# Shaping a minibinder against a ClbS/DfsB family protein

Our target is a ClbS/DfsB family four-helix bundle protein from a Caldilineaceae bacterium.

Target sequence: MSDEQEPQTCKELNKAMAMAAISLVGWIQDLDEDERTTPGAEGWSVKDHVAHLDVWLRGMVALLRHEDRVAAMGVDAADFESGDFERMNATIYARHRDKSWDEVWGDYMATLDAFNETLTDLDDADLQRPYASFLPDAAEDDGDGAPIVGWIVGNSYHHINEHLPWMQAIVAGQNG

Starting minibinder: DDDDDKELLKLARKILEYYMSRGGDDDDDNSYFYVLLRLILRFLEDLKDDEDDDEYSDILREARELERELRRERRRQ

Backbone model:
Amino acid sequence: MSDEQEPQTCKELNKAMAMAAISLVGWIQDLDEDERTTPGAEGWSVKDHVAHLDVWLRGMVALLRHEDRVAAMGVDAADFESGDFERMNATIYARHRDKSWDEVWGDYMATLDAFNETLTDLDDADLQRPYASFLPDAAEDDGDGAPIVGWIVGNSYHHINEHLPWMQAIVAGQNG
Amino acid sequence: DDDDDKELLKLARKILEYYMSRGGDDDDDNSYFYVLLRLILRFLEDLKDDEDDDEYSDILREARELERELRRERRRQ
């Protein structure tokens, strides 16, 4: 399935999410511990990429539950508000790099399950709601701006599809 | 899109068969299969009104049965 078009329905979103998650898990399950935890040339291991995917998805789960996205991600509020992705990602990396594979993987599986639950509560019209309408203190009239579906996509299946080839390159470099 | 649906149905069957053959005795493997199973089940439920075919119905029934069994096991933990 091409991801060039944003989904217009929950059915399209659920399908894309299932395909991405199956591809990631199917590939990762065949790796041994060294393949999962050895840093590549750029400094991240497969484990570091999974922790990164987990934290960004966890932020979306929080937002869809009308909870504090920044707190859920454990990043600095000023970095988040300014859009300093480099600093946010460095913070995420630093906080999670010393966790075992089992801790990171278990956390990610829990986040995927939680994300699946939040999608169950959405209908097609909800995908078109503005980001601001999901904020914890959203008023009835907080209805302006870009639809939430773009953030859902960018933090879920598109994010997986972006990072999976990078993880695969790490392992391919080890086998050399 | 129809090719993607058929691909997901094939993957769903493979995952169900793989999990059934393992018997649910691996801790980490069982954890991720449960998550994948629930993702696949949601996809299958979304297709329910669009598909009327014996293979689809069989996969959906098997997925529901397995999900109920795994949910029971997770409550014991």

Every structure and outcome here is a computed prediction, and no affinity has been measured.

## Arg42Lys

We begin in the binder's second helix, where Arg42 lies against target Asn14, Asn116 and Leu119 and hydrogen-bonds to Asn116. We replace it with lysine.

By the model, this variant is about as likely to bind as the starting design, which remains our parent. Lysine keeps touching both asparagines but loses Leu119 and the hydrogen bond, while binder Leu11 picks up target Ile22. Arginine's particular contacts appear dispensable.

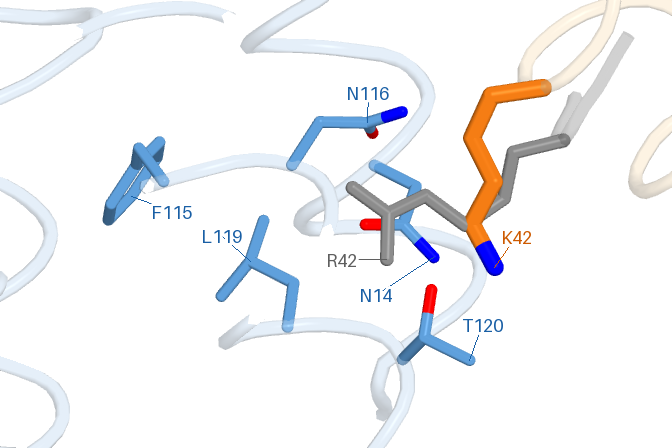
Arg42Lys beside target Asn14, Asn116 and Leu119, with the old side chain in gray, the new one in orange and target residues in blue. The close-ups each come from a single predicted structure, whose polar contacts are dashed; the discussion ignores those that don't recur across predictions.

## Val35Ser

Earlier in that helix, Val35 rests on target Met109. Suppose we make it a small, polar serine.

The predicted chance of binding hardly moves, so we keep the parent. Serine touches Met109 and Asp113, and binder Phe43 gains target Ala18. With both greasy and charged neighbors, this position seems to accept either small residue.

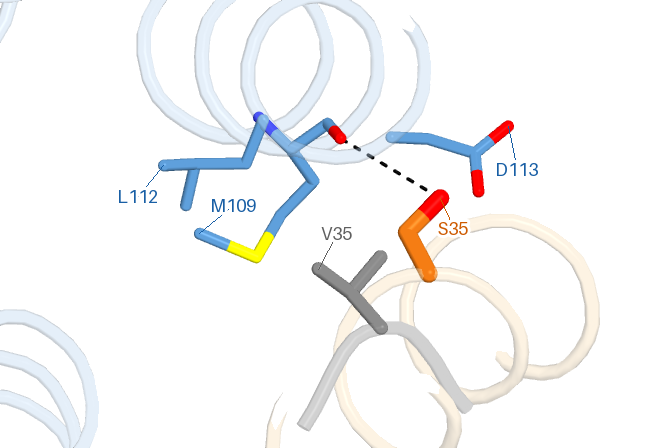
Val35Ser with target Met109, Leu112 and Asp113.

## Leu39Arg

One turn along, binder Leu39 sits against target Asn116. The mutation puts a long, positive arginine there.

The model finds this variant less likely to bind, and we drop it. There is no reliable pose to inspect, but burying a charge between the helices may cost more than the target's nearby acidic residues can repay.

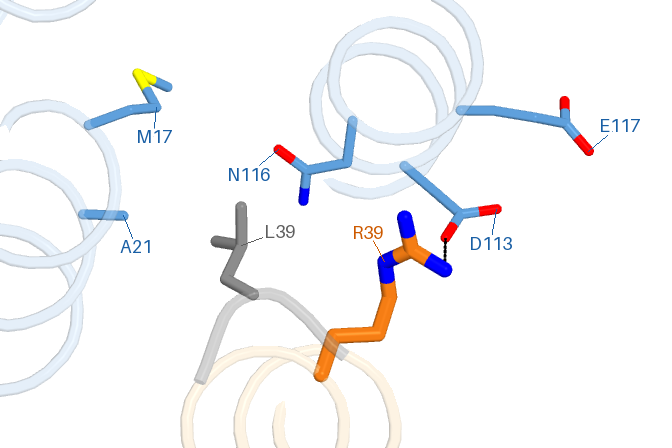
Leu39Arg with target Met17, Ala21, Asp113 and Asn116.

## Leu36Ala and Asp46Arg

Binder Leu36 covers target Ile22 and Val25, while Asp46 touches target Lys11 and hydrogen-bonds to Asn14. We shrink the leucine to alanine and turn the aspartate into arginine.

Binding becomes less likely in the prediction, and the parent stands. The model cannot place this variant confidently. Lost hydrophobic surface or repulsion from Lys11 could be responsible, and the pair doesn't tell us which.

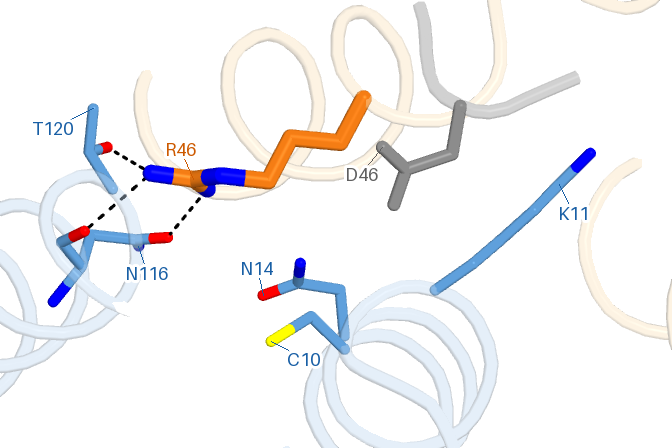
Asp46Arg with target Lys11 and Asn14.

## Val35Met and Arg38His

Now binder Val35, on target Met109, becomes methionine. Alongside it, Arg38, which forms salt bridges with target Asp113 and Glu117, becomes histidine.

This pair is less likely to bind, by the model, and we leave it behind. The pose is uncertain. Histidine, shorter and mostly neutral, is a poor substitute in a salt bridge, though methionine might also crowd the interface.

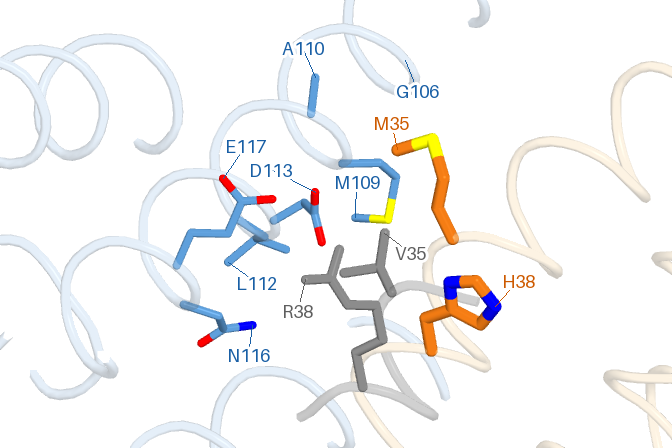
Val35Met and Arg38His with target Met109, Asp113 and Glu117.

## Tyr32His and Asp46Ile

Binder Tyr32 leans on target Trp105 and Met109, and Asp46 meets target Lys11 and Asn14. We give these positions histidine and isoleucine, respectively.

The model rates the variant more likely to bind, so it becomes the parent. His32 touches Gly106 and Met109. Ile46 gives up the hydrogen bond and lies against Lys11, Asn14 and Lys15. Lysines have long hydrocarbon stems, which plausibly suit isoleucine, but we can't divide the credit between the mutations.

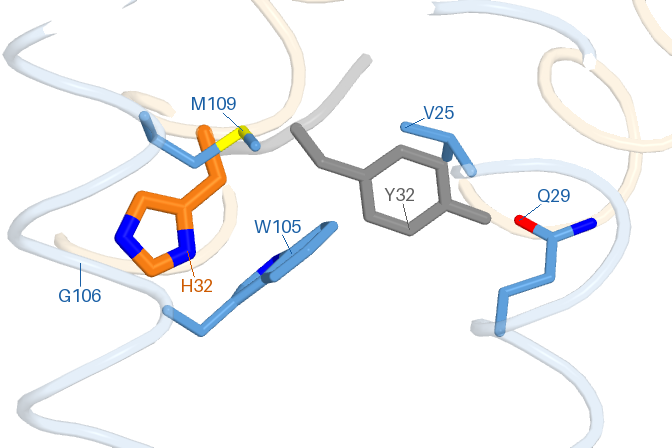
Tyr32His with target Trp105, Gly106 and Met109.

## Tyr18Gln and Leu39Ile

In the binder's first helix, Tyr18 rests on target Gln29. Leu39, in this parent, only grazes target Ala18, Ala21 and Asn116. We try glutamine at 18 and isoleucine at 39.

The variant is predicted to be about equally likely to bind, and we keep neither mutation. Ile39 settles against Ala21 and Leu112, but Gln18 scarcely reaches Gln29, and binder Ile15 loses target Ile22. Gains and losses may be cancelling.

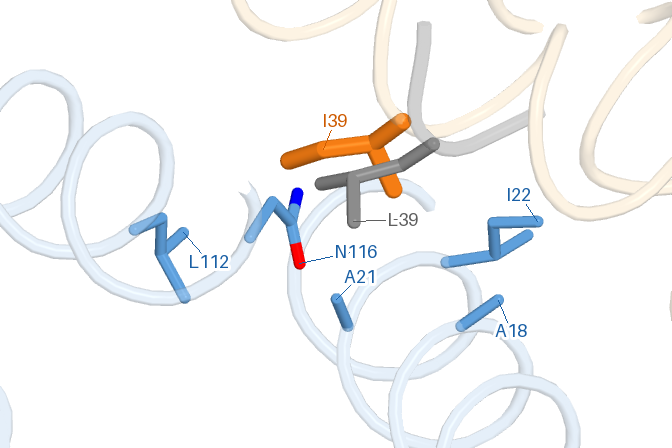
Leu39Ile with target Ala18, Ala21 and Leu112.

## Ile15Leu and Leu39Lys

Binder Ile15 fits against target Ile22, Val25 and Gly26. We swap it for leucine and change the loosely engaged Leu39 to lysine.

By the model, binding is far less likely, with no dependable pose, so the parent stays. As with arginine earlier, a positive charge at 39 may be poorly accommodated. The altered branching at 15 could contribute too.

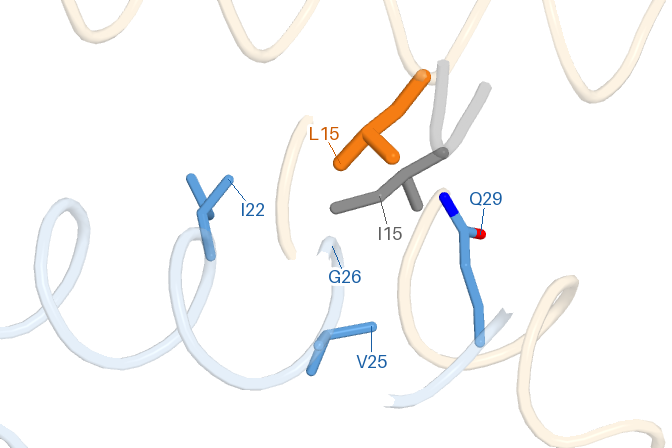
Ile15Leu with target Ile22, Val25 and Gly26.

## Ala12Val

Ala12, in the binder's first helix, just brushes target Ile22. We enlarge it to valine.

The model sees essentially the same likelihood of binding, and we retain alanine. Valine does make firmer contact with Ile22, but other binder residues already cover that side chain, so there may be little left to gain.

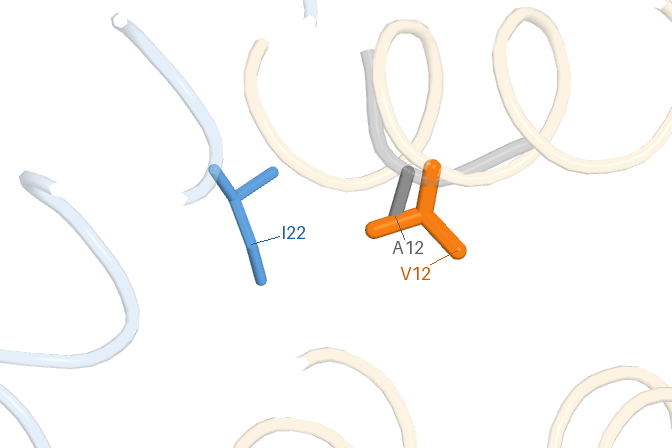
Ala12Val with target Ile22.

## Leu11Lys and Leu36Val

Binder Leu11 skims target Ile22, Ser23 and Gly26, while Leu36 contacts target Val25 and Met109. They become lysine and valine, respectively.

The variant comes out no more or less likely to bind in the model, and the parent is unchanged. The new lysine hydrogen-bonds to Ser23, and Val36 holds Val25 but loses Met109. Binder Ile15 trades target Ile22 for Gln29. The interface seems to absorb these exchanges without benefit.

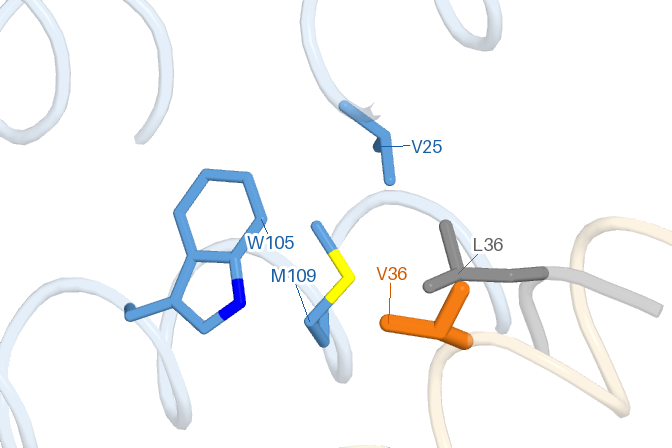
Leu36Val with target Val25, Trp105 and Met109.

## Asp1Ser

Asp1, in the loop at the binder's tip, has no lasting contact with the target in this parent. We make it serine.

Predicted binding is about as likely as before, so aspartate stays. Serine finds no steady partner either, which probably explains the indifference.

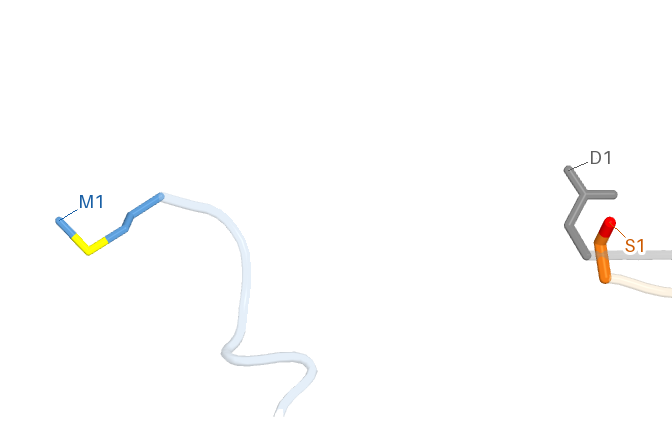
Asp1Ser with target Met1.

## Leu39Tyr and Arg42Lys

Binder Leu39 still sits lightly over target Ala18, Ala21 and Asn116, and Arg42 touches and hydrogen-bonds to target Asn14 and Asn116. We put tyrosine at 39 and lysine at 42.

This variant is far more likely to bind, by the model, and we adopt it as the parent. Tyr39 nestles among Met17, Ala18, Ala21, Leu112 and Asn116, and hydrogen-bonds to the backbone of Leu112 and Asn116. Lys42 preserves arginine's contacts. Nearby, binder Ala12, Val35 and Phe43 gain target Ile22, Leu112 and Lys15, respectively, while binder His32 loses Gly106.

The target's small alanines seem to leave room for a ring, with backbone within reach of its hydroxyl. Arg42Lys alone made little difference earlier, which points toward tyrosine, although that comparison used a different parent.

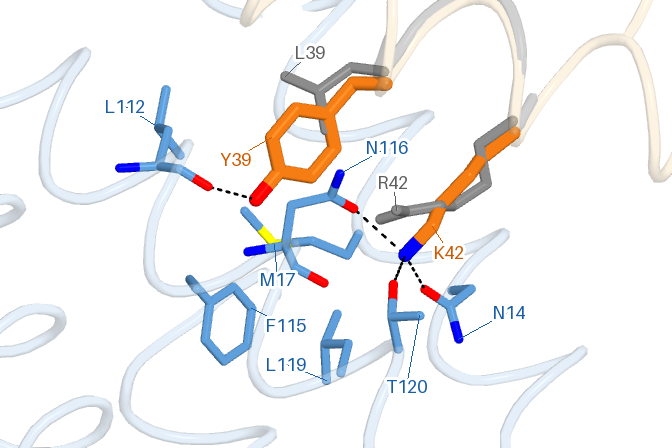
Leu39Tyr and Arg42Lys with target Asn14, Met17, Leu112 and Asn116.

## Tyr19Leu and His32Met

Binder Tyr19 has only a glancing contact with target Gln29, and His32 rests on target Met109. We substitute leucine and methionine, respectively.

The predicted likelihood of binding falls sharply, and we discard both. Met32 reaches Trp105 and Met109, while Leu19 has no steady partner. Elsewhere, binder Ala12 and Ile15 lose target Ile22, and binder Leu36 loses Met109. Either mutation may have shifted how the helices sit, at a cost to the central packing.

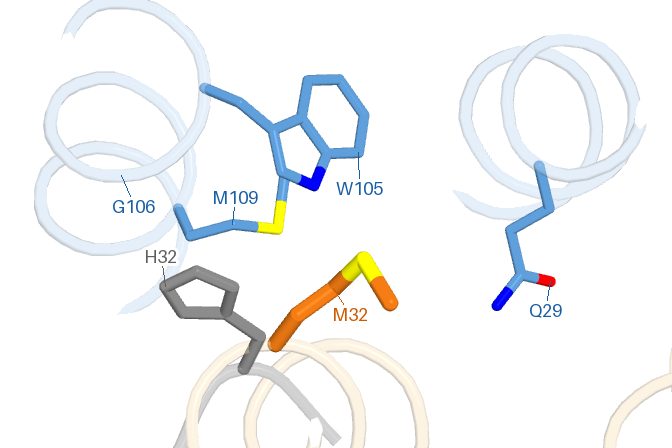
His32Met with target Trp105 and Met109.

## Ile15Met and Asp50Arg

Next, binder Ile15, over target Ile22, Val25 and Gly26, becomes methionine. Asp50, which forms a salt bridge with target Lys11, becomes arginine.

The model makes this variant much less likely to bind, so we stay with the parent. Met15 keeps isoleucine's partners, but Arg50 has none that last. Binder Asp49 also loses its bridge to Lys11, and binder Ala12 leaves target Ile22. Charge reversal is a natural suspect, though we can't clear methionine.

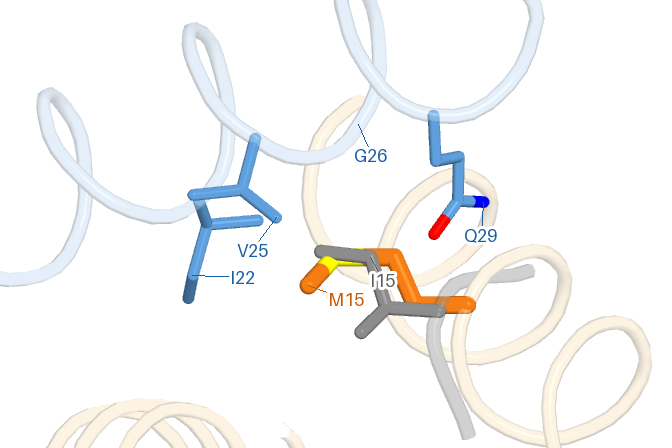
Ile15Met with target Ile22, Val25 and Gly26.

## His32Asp and Ile46Ala

Binder His32 contacts target Met109, and Ile46 spans target Lys11, Asn14 and Lys15. We change them to aspartate and alanine, respectively.

Binding is less likely here, according to the model, and the parent holds. Asp32 still touches Met109, but Ala46 reaches only Lys15, and binder Ala12 loses target Ile22. Lost coverage at 46 could explain this, as could a charge against greasy Met109.

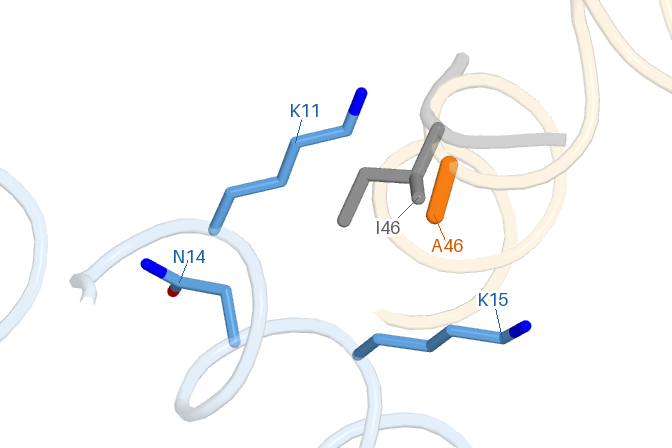
Ile46Ala with target Lys11, Asn14 and Lys15.

## Asp49Glu

Near the end of the binder's second helix, Asp49 forms a salt bridge with target Lys11. Glutamate lengthens it by a carbon.

By the model, the chance of binding is practically unchanged, and we keep aspartate. The bridge survives, suggesting that the flexible lysine can meet an acid of either length.

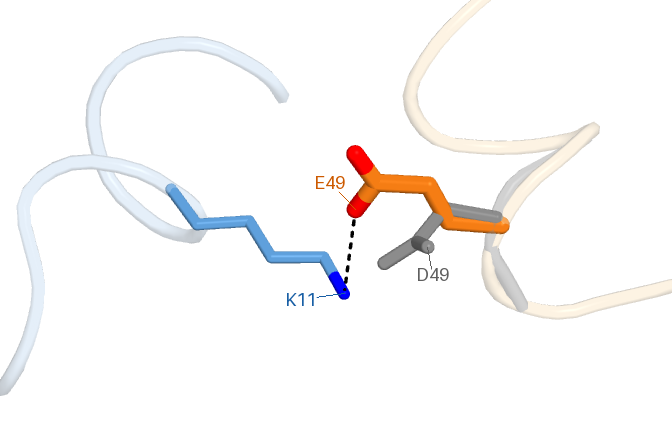
Asp49Glu with target Lys11.

## Leu8Val

In the binder's first helix, Leu8 lies against target Met19 and Ile22. We shorten it to valine.

The variant is more likely to bind, by the model, and takes over as parent. Valine touches the same residues, so the contacts don't explain the gain. A more compact side chain may simply fit more comfortably.

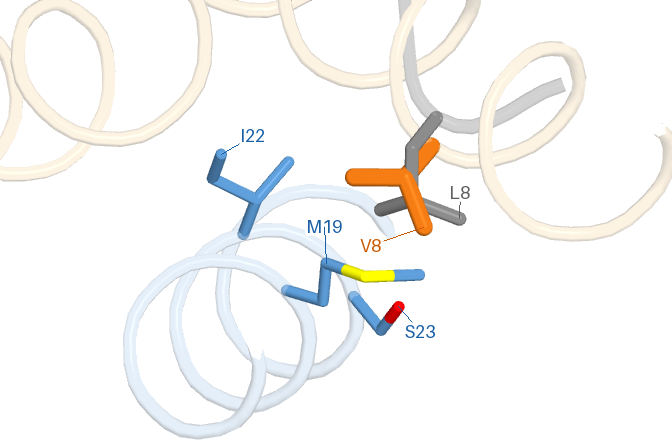
Leu8Val with target Met19, Ile22 and Ser23.

## What this target wants from a binder

The best design carries Leu8Val, Tyr32His, Leu39Tyr, Arg42Lys and Asp46Ile. The model places it confidently and finds it far more likely to bind than the starting design.

Final minibinder: DDDDDKEVLKLARKILEYYMSRGGDDDDDNSHFYVLLRYILKFLEILKDDEDDDEYSDILREARELERELRRERRRQ

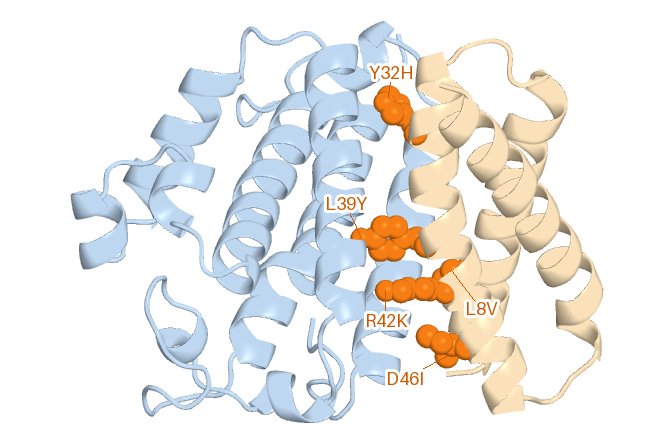
The final complex, with the target in pale blue, the binder in pale orange and the side chains that differ from the start as orange spheres.

The predictions favor a hydrophobic center, with binder Val8, Ala12, Ile15, Leu36, Ile40 and Phe43 covering target Met19, Ile22 and Val25. Compact side chains suffice at 8 and 12. Beside them, the predictions favor tyrosine at binder position 39, its ring over target Ala18 and Ala21 and its hydroxyl able to reach backbone. Isoleucine at 46 and histidine at 32 are favored as a pair, the former against target Lys11, Asn14 and Lys15, the latter on Met109.

Around this center, the modelled interface matches charges. Binder Asp49 and Asp50 meet target Lys11, Asp5 meets target Lys15, Arg38 meets target Asp113, and Lys14 meets target Asp30. Position 42 accepts lysine or arginine for hydrogen bonds to target Asn14 and Asn116.

The clearest thing to avoid is a positive charge at binder position 39. From paired mutations, the predictions also caution against arginine facing target Lys11, alanine at 36 or 46, methionine or aspartate at 32, and replacing binder Ile15 or Arg38. Above all, they favor filling the space at 39 while keeping the surrounding packing and salt bridges intact.